The target is a polymerase beta nucleotidyltransferase domain-containing protein from the Thermoproteaceae, possibly represented here by a single domain. Its binding site is mostly helical, with aromatic and aliphatic side chains bordered by charged ones.

Target sequence: MVNDLAEVAKIRGCDEYCLNIASRLRVLILRKYQDKFRLVTLFGSLVRGRFTQLSDIDIGVEVGNPENLVYVLPPFIIDAAMELGVVEDKIDVVVLNVGDLPIGLRFDAVVRGVPIYISDWDEYVREFVKVFSEYADFQVFNRVNRLGERYLGALRRIAYG

The starting design is a 91-residue minibinder: MKKKKLEKLFEQLFDIAKYFFKKGNPDADEDELEEMRELLLALENGDLSKEEAFKKIAKQPDFREILQDIVESIALFKVLFDDDEDEDEDD

In silico complex, binder last:
Amino acid sequence: MVNDLAEVAKIRGCDEYCLNIASRLRVLILRKYQDKFRLVTLFGSLVRGRFTQLSDIDIGVEVGNPENLVYVLPPFIIDAAMELGVVEDKIDVVVLNVGDLPIGLRFDAVVRGVPIYISDWDEYVREFVKVFSEYADFQVFNRVNRLGERYLGALRRIAYG
Amino acid sequence: MKKKKLEKLFEQLFDIAKYFFKKGNPDADEDELEEMRELLLALENGDLSKEEAFKKIAKQPDFREILQDIVESIALFKVLFDDDEDEDEDD
């Protein structure tokens, strides 16, 4: 259980507006969705401080039973929109434990996000470390790629310029 | 249990930092890796600011971002696992 949400939010750069959203969603989850989600995080521009009126509210979830997604997510989106006083289109839910997600998105949600609900602490820690490790590998790969792209760009300019 | 889990988690985070640092600095020796670990612990304890630490560690932008993520993660888990007054306390 995330008992120090305000302090967690401060560490992640989640301002007073972001913390208000996090707190209201946490109450909703504890009331109606405890047995549906294993992890819920806020992430994206809301957390990083670049949130605008055009931005979506990005919510990452791990579901306990992926087969029930069609019965859990639509009611959750409606409830969240009502709780926050926004249209449903402003609520963007990313399911973290179903399908293949780009590692950057998974990292933003799991590692950089504000955890607002955790039901299995051992699993959360394991997932956190795993996603962080995979992201670090990806960043090493990107470094090599960017050097290769710069080299090829320089060769093209010489050859055609 | 909490303290042992936290120590294990911090070691895993430090291993990630060492992996990324070594890939950017293949000539780094064991002393440089230990200095990085000590620097991260000093940041965690509040003995150094993030700006002071980053001046000491890295002229590598990629590494600075990963280090920042690790420092924030250490702080996060200290809050999540530290004195949890809503759970039974050992004492």

Binder helices 1 and 4 face the site, along with a loop preceding helix 4. Replacements are always in the binder, and each design is built from and compared with the running best. All structures, and all verdicts on whether binding strengthens, weakens or holds, come from computation rather than measurement.

## Design 1: acids on helix 4

Replacing glutamate 65 with asparagine, aspartate 69 with glutamate and glutamate 72 with lysine makes predicted affinity fall sharply. The salt bridges from position 65 to target Arg112 and from position 72 to target Arg12 disappear. Glu69 still pairs with Arg112 but leaves target Phe132, and the pose shifts. This arginine-bearing surface probably prefers acidic partners.

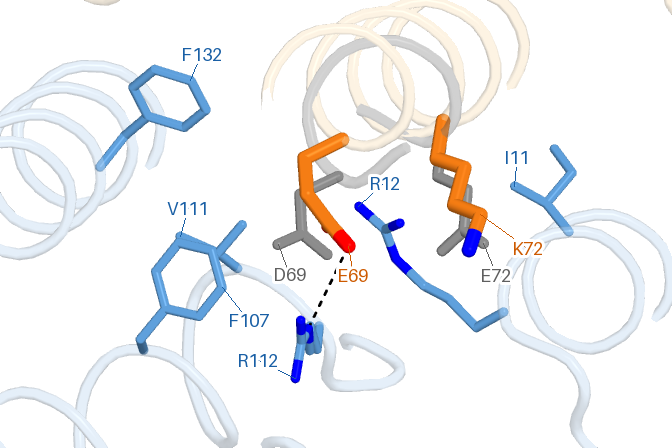
Aspartate 69 to glutamate and glutamate 72 to lysine near target Arg12, Phe107 and Arg112, with old side chains gray, new ones orange and target residues blue. In every panel, a dashed line is a polar contact in that particular model; some don't hold up in repeat predictions, and the text doesn't count them.

## Design 2: positions 24, 79 and 84

Together, glycine 24 to methionine, valine 79 to proline and aspartate 84 to methionine are predicted to be harmless, though no improvement. Met24 reaches target Val140 and Arg143, while Pro79 keeps target Glu7 and Ile11 but loses Asp4. Position 84 has no lasting contact either way. Small gains and losses may cancel, and the starting design stays.

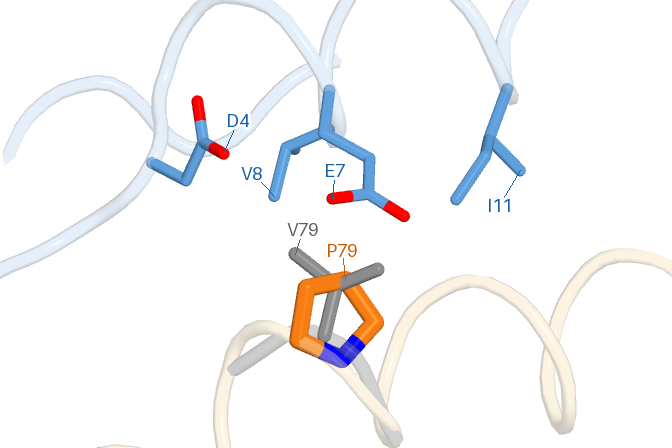
Valine 79 to proline beside target Asp4, Glu7, Val8 and Ile11.

## Design 3: positions 23, 77 and 81

Lysine 23 to leucine, phenylalanine 77 to valine and phenylalanine 81 to proline bring a large predicted loss. Leu23 still meets target Val140, but Val77 no longer reaches target Tyr124 and Phe128. Pro81 trades packing against target Trp121 and Val125 for a touch on Asn3 and a backbone hydrogen bond to Trp121. Removing both rings probably leaves this hydrophobic patch poorly covered.

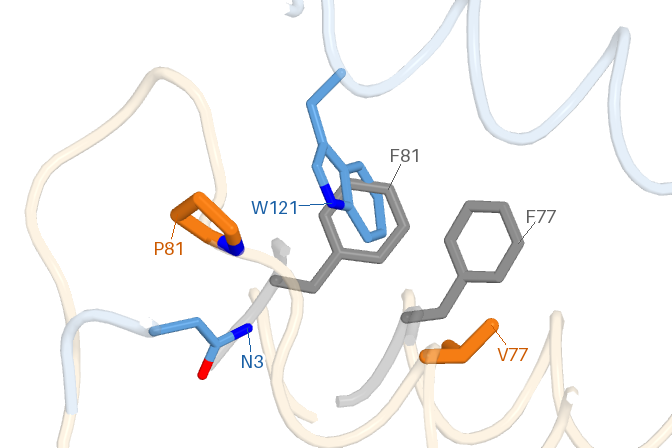
Phenylalanine 81 to proline and phenylalanine 77 to valine with target Asn3 and Trp121, the old binder overlaid on the new pose.

## Design 4: positions 12 and 66

Predicted affinity falls with glutamine 12 to phenylalanine and isoleucine 66 to leucine. The new ring merely retains the contact with target Val129. Leu66 keeps target Phe132 but loses Tyr135, suggesting that isoleucine's branching fits better here.

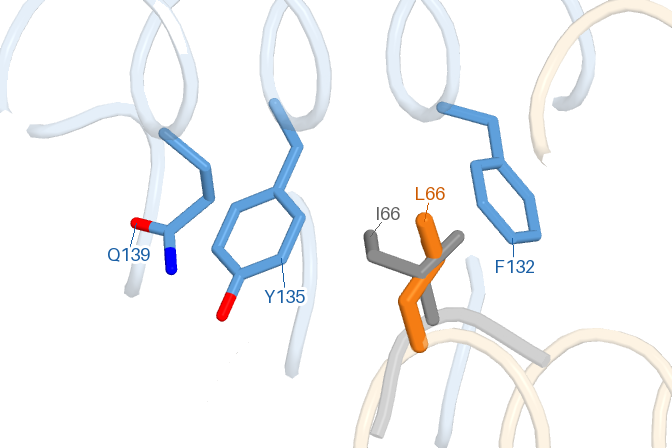
Isoleucine 66 to leucine near target Phe132, Tyr135 and Gln139.

## Design 5: positions 76 and 80

Leucine 76 to tryptophan with leucine 80 to methionine is predicted to be very harmful. Both leucines rest against target Val8, and Leu80 also against Trp121. The variant has no reliable binding pose, so crowding by the tryptophan is only a guess.

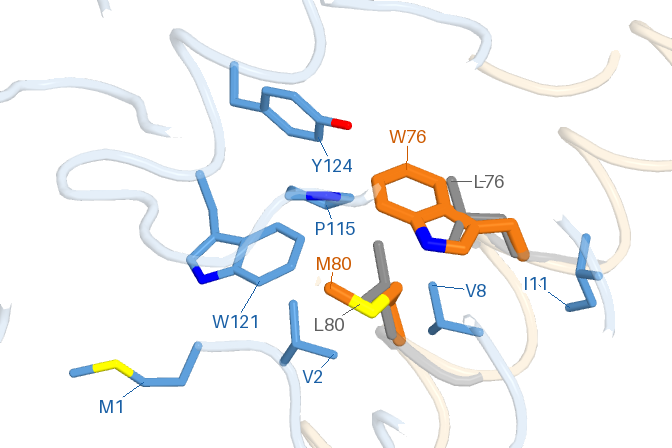
Leucine 76 to tryptophan and leucine 80 to methionine near target Val8, Trp121 and Tyr124.

## Design 6: positions 72, 76 and 77

A large predicted loss follows glutamate 72 to alanine, leucine 76 to tyrosine and phenylalanine 77 to tyrosine. The complex cannot be modelled with confidence. Alanine cannot form the salt bridge to target Arg12, and tyrosine may be too bulky beside target Val8.

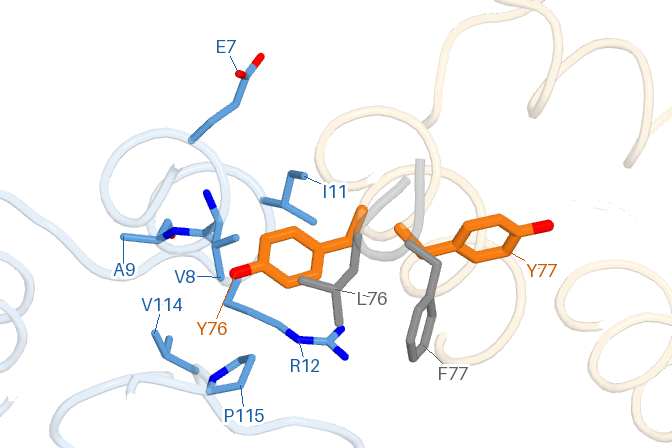
Leucine 76 to tyrosine and phenylalanine 77 to tyrosine, overlaid on the earlier pose near target Val8, Ile11 and Arg12.

## Design 7: positions 12 and 62

With glutamine 12 to aspartate and aspartate 62 to glutamate, predicted affinity rises, and both are carried forward. Asp12 keeps the contact with target Val129. In the loop, Asp62 pairs with target Arg143, whereas the longer Glu62 reaches Arg146. Binder Leu76 also picks up target Phe128. The added reach may help, but neither replacement is tested alone.

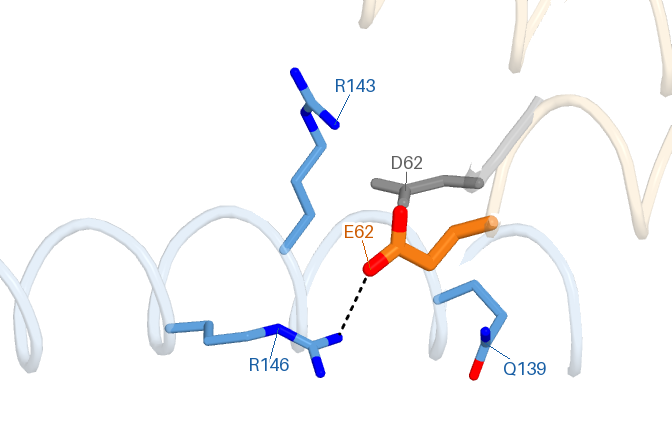
Aspartate 62 to glutamate near target Gln139, Arg143 and Arg146.

## Design 8: positions 16, 75 and 76

Isoleucine 16 to phenylalanine, alanine 75 to serine and leucine 76 to tyrosine cause a steep fall in predicted affinity. The old residues cover target Phe132 and Ser133, Ile11, and Val8 and Phe128, respectively. No dependable pose emerges, but a ring at position 76 is again a suspect.

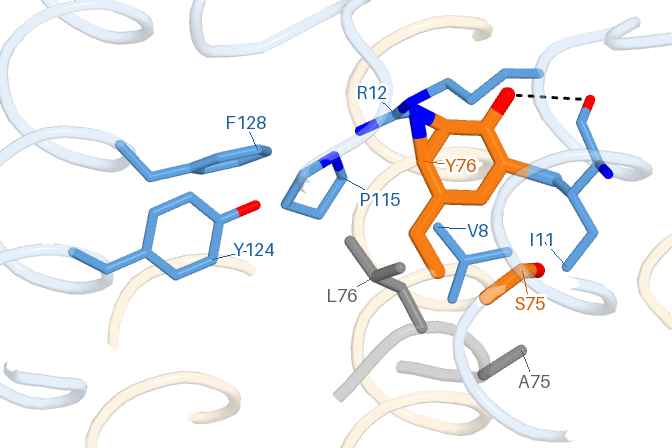
Leucine 76 to tyrosine and alanine 75 to serine near target Val8, Ile11 and Phe128.

## Design 9: positions 76 and 80

Changing leucine 76 to glutamine and leucine 80 to glutamine gives a large predicted loss. Between them, the leucines cover target Met1, Val8, Trp121 and Phe128. The variant's placement is uncertain, and two polar amides may sacrifice too much hydrophobic contact.

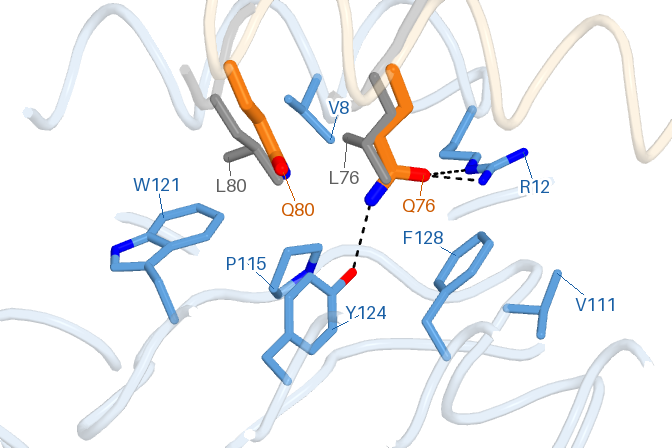
Leucine 76 to glutamine and leucine 80 to glutamine near target Val8, Trp121 and Phe128.

## Design 10: positions 66, 76 and 80

Adding isoleucine 66 to methionine to the pair leucine 76 to glutamine and leucine 80 to glutamine is also predicted to be very harmful. Ile66 normally sits against target Phe132 and Tyr135. The pose is again unreliable, and since the glutamines already do this by themselves, little is learned about methionine.

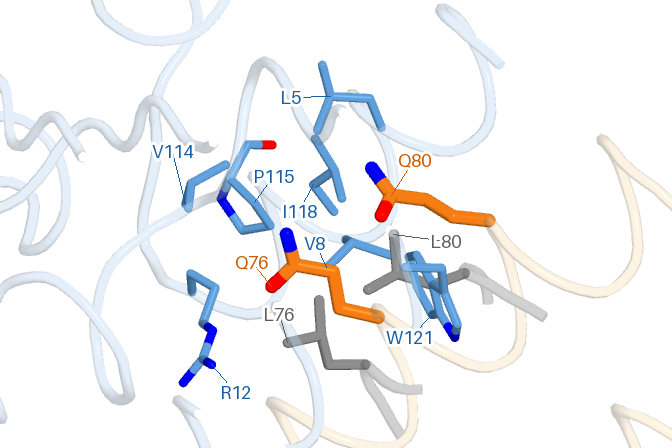
Leucine 76 to glutamine and leucine 80 to glutamine near target Val8, Arg12 and Trp121.

## Design 11: positions 65 and 73

Predicted affinity falls heavily with glutamate 65 to aspartate and serine 73 to tyrosine, leaving no trustworthy pose. Glu65 only grazes target Arg112 in the running best, while little Ser73 lies against target Phe128. Lack of room for tyrosine seems the likelier cause.

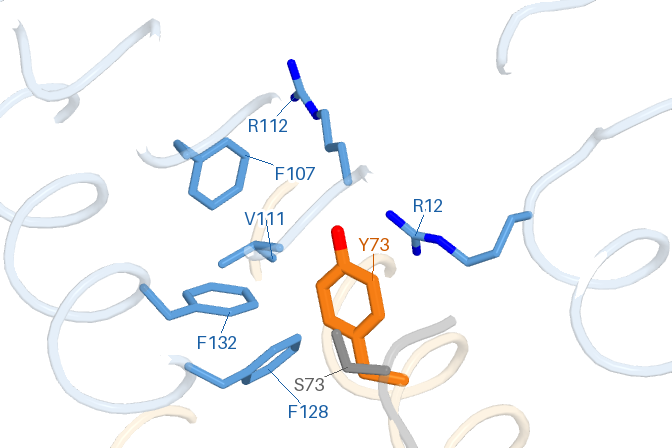
Serine 73 to tyrosine near target Arg12, Phe107, Phe128 and Phe132.

## Design 12: positions 69, 76 and 80

Aspartate 69 to valine, leucine 76 to tryptophan and leucine 80 to tryptophan produce a large predicted loss. Valine cannot keep the salt bridge to target Arg112, and two bulky rings must fit around target Val8. Without a credible pose, these possible causes cannot be separated.

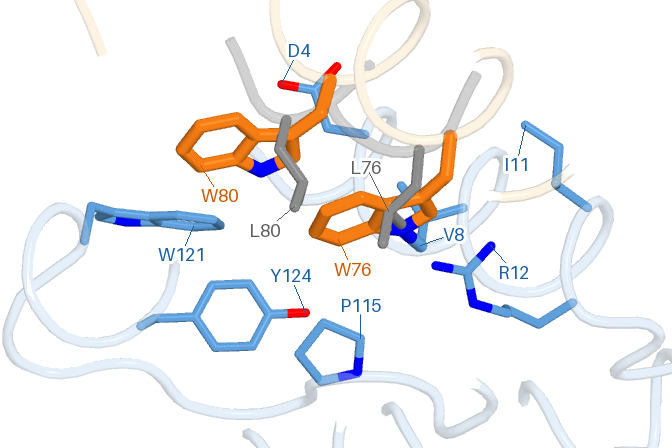
Leucine 76 to tryptophan and leucine 80 to tryptophan near target Val8, Trp121 and Tyr124.

## Design 13: positions 44, 76 and 84

Glutamate 44 to alanine, leucine 76 to glutamine and aspartate 84 to arginine yield a predicted gain and enter the running best. Position 44, on helix 2, has no stable contact, and Arg84 only brushes target Trp121. Gln76 gives up target Phe128 but keeps Val8, adds Pro115 and hydrogen-bonds to Arg12 and Tyr124.

The amide appears to satisfy polar groups that leucine cannot. Binder Leu80 is retained this time, which suggests that glutamine at 80 was the problem in designs 9 and 10, although the accompanying replacements could also matter.

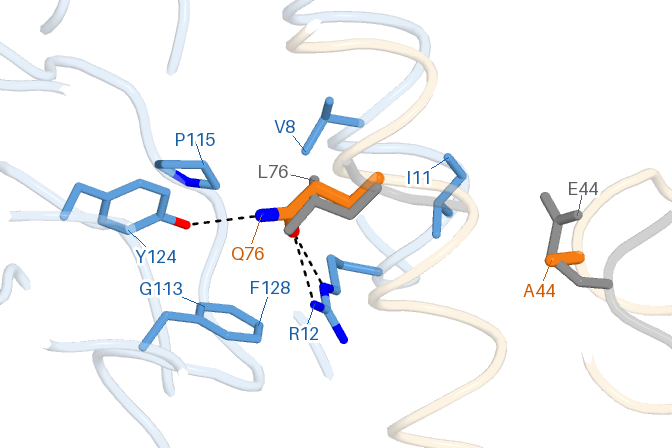
Leucine 76 to glutamine and glutamate 44 to alanine, with target Val8, Arg12, Pro115 and Tyr124.

## Design 14: positions 20 and 62

Phenylalanine 20 to isoleucine and glutamate 62 to lysine are predicted to be helpful together, and are kept. Ile20 retains target Ala136 but releases Gln139 and Val140, which binder Phe63 takes up. Lys62 forfeits salt bridges to target Arg143 and Arg146 and puts a positive charge beside Arg143. That chemistry does not explain the gain, so repacking around the smaller Ile20 may outweigh it.

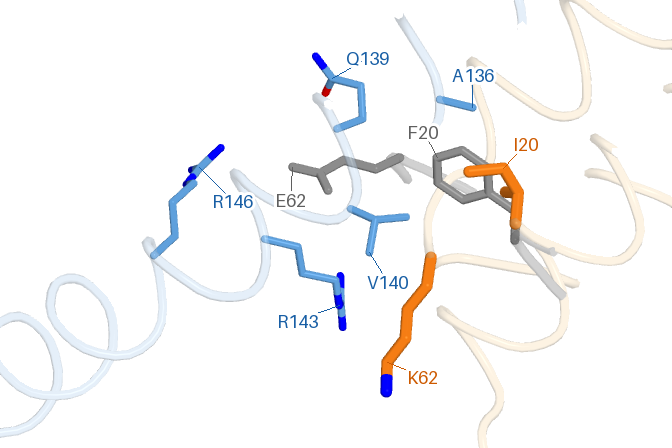
Phenylalanine 20 to isoleucine and glutamate 62 to lysine near target Ala136, Val140 and Arg143.

## Design 15: positions 9, 79 and 84

Leucine 9 to methionine, valine 79 to glutamate and arginine 84 to histidine send predicted affinity far down, and the pose becomes uncertain. Leu9 rests on target Val125 and Arg84 on Trp121. Val79 touches target Asp4, Glu7 and Val8, so a glutamate there may be repelled by the neighbouring acids.

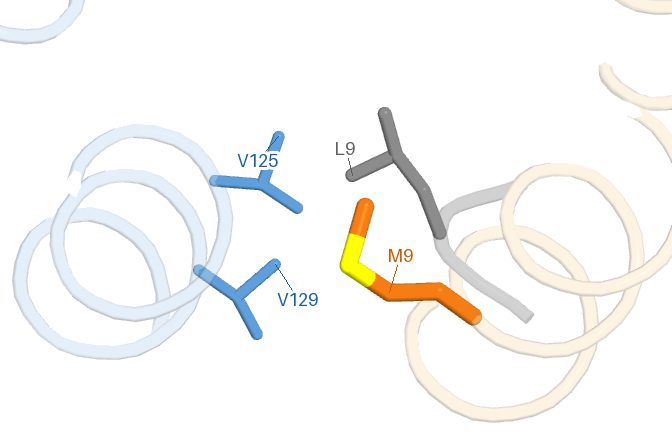
Leucine 9 to methionine, overlaid on the earlier pose near target Val125 and Val129.

## Design 16: positions 14, 62 and 70

Predicted affinity rises with phenylalanine 14 to alanine, lysine 62 to glutamate and isoleucine 70 to methionine, and all are carried forward. Glu62 restores the salt bridge to target Arg143, plausibly relieving repulsion. Met70 keeps the contact with target Phe132, which binder Ile66 regains after losing it in design 14. Position 14 does not engage the target before or after.

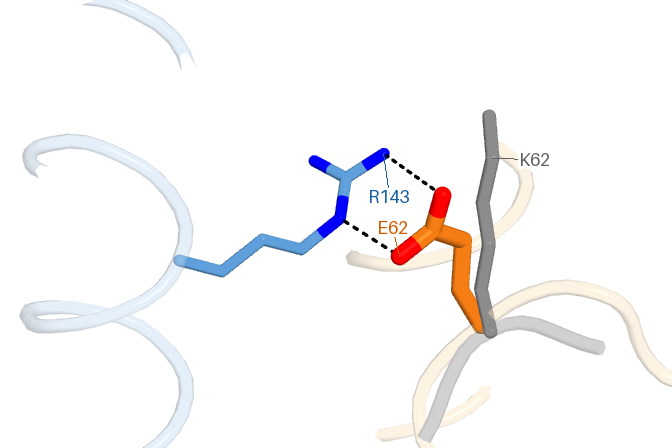
Lysine 62 to glutamate beside target Arg143.

## Design 17: positions 13, 75 and 77

The combination of leucine 13 to isoleucine, alanine 75 to glutamine and phenylalanine 77 to tyrosine is a large predicted loss. Ile13 nearly loses target Phe128, while Gln75 still meets target Ile11. Tyr77 adds target Trp121 and a hydrogen bond to Tyr124, but binder Gln76 loses its own bond to Tyr124. The new hydroxyl may simply displace a useful interaction.

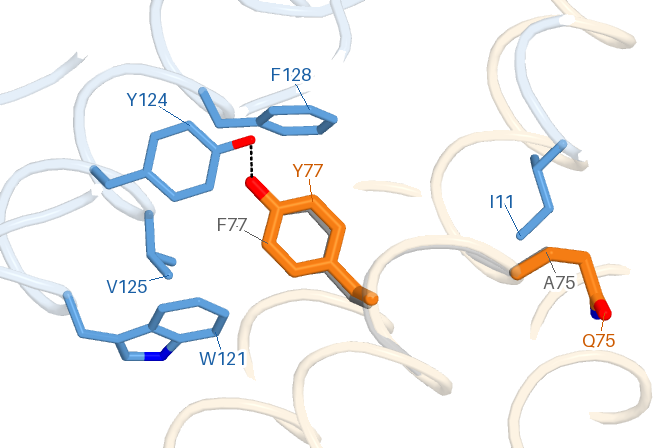
Phenylalanine 77 to tyrosine and alanine 75 to glutamine near target Ile11, Trp121, Tyr124 and Phe128.

## The resulting binder

Design 16 is the best overall, with a confidently modelled interface and predicted affinity far above the start. It carries Asp12, Ala14, Ile20, Ala44, Glu62, Met70, Gln76 and Arg84.

Final sequence: MKKKKLEKLFEDLADIAKYIFKKGNPDADEDELEEMRELLLALANGDLSKEEAFKKIAKQPEFREILQDMVESIAQFKVLFDDREDEDEDD

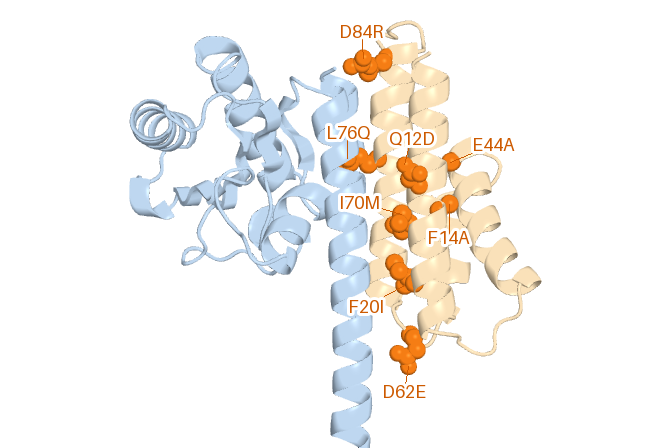
The final complex, with the target pale blue, the binder pale orange and side chains that differ from the start as orange spheres.

## What the target wants

Because replacements come in groups, preferences at single positions are inferences. The predictions favor hydrophobic coverage of the site's centre: binder Phe77, Leu80 and Phe81 over target Trp121, Tyr124, Val125 and Phe128, and binder Ile16, Ile66 and Met70 around target Phe132. Binder Leu9 and Leu13 extend this surface, and Ile20 appears to leave room for Phe63.

Around that centre, they favor acids facing the target's arginines: binder Glu62 at Arg143, Asp69 at Arg48 and Arg112, and Glu72 at Arg12 and Arg48. Position 76 suits a glutamine that bonds to target Arg12 and Tyr124, with leucine kept at 80, while positions 73 and 75 seem best left small.

The predictions argue against aromatic rings at binder positions 73 and 76, a polar residue at 80, shrinking both phenylalanines at 77 and 81 or adding a hydroxyl at 77, removing the acids at 69 and 72, and placing an acid at 79 beside target Asp4 and Glu7.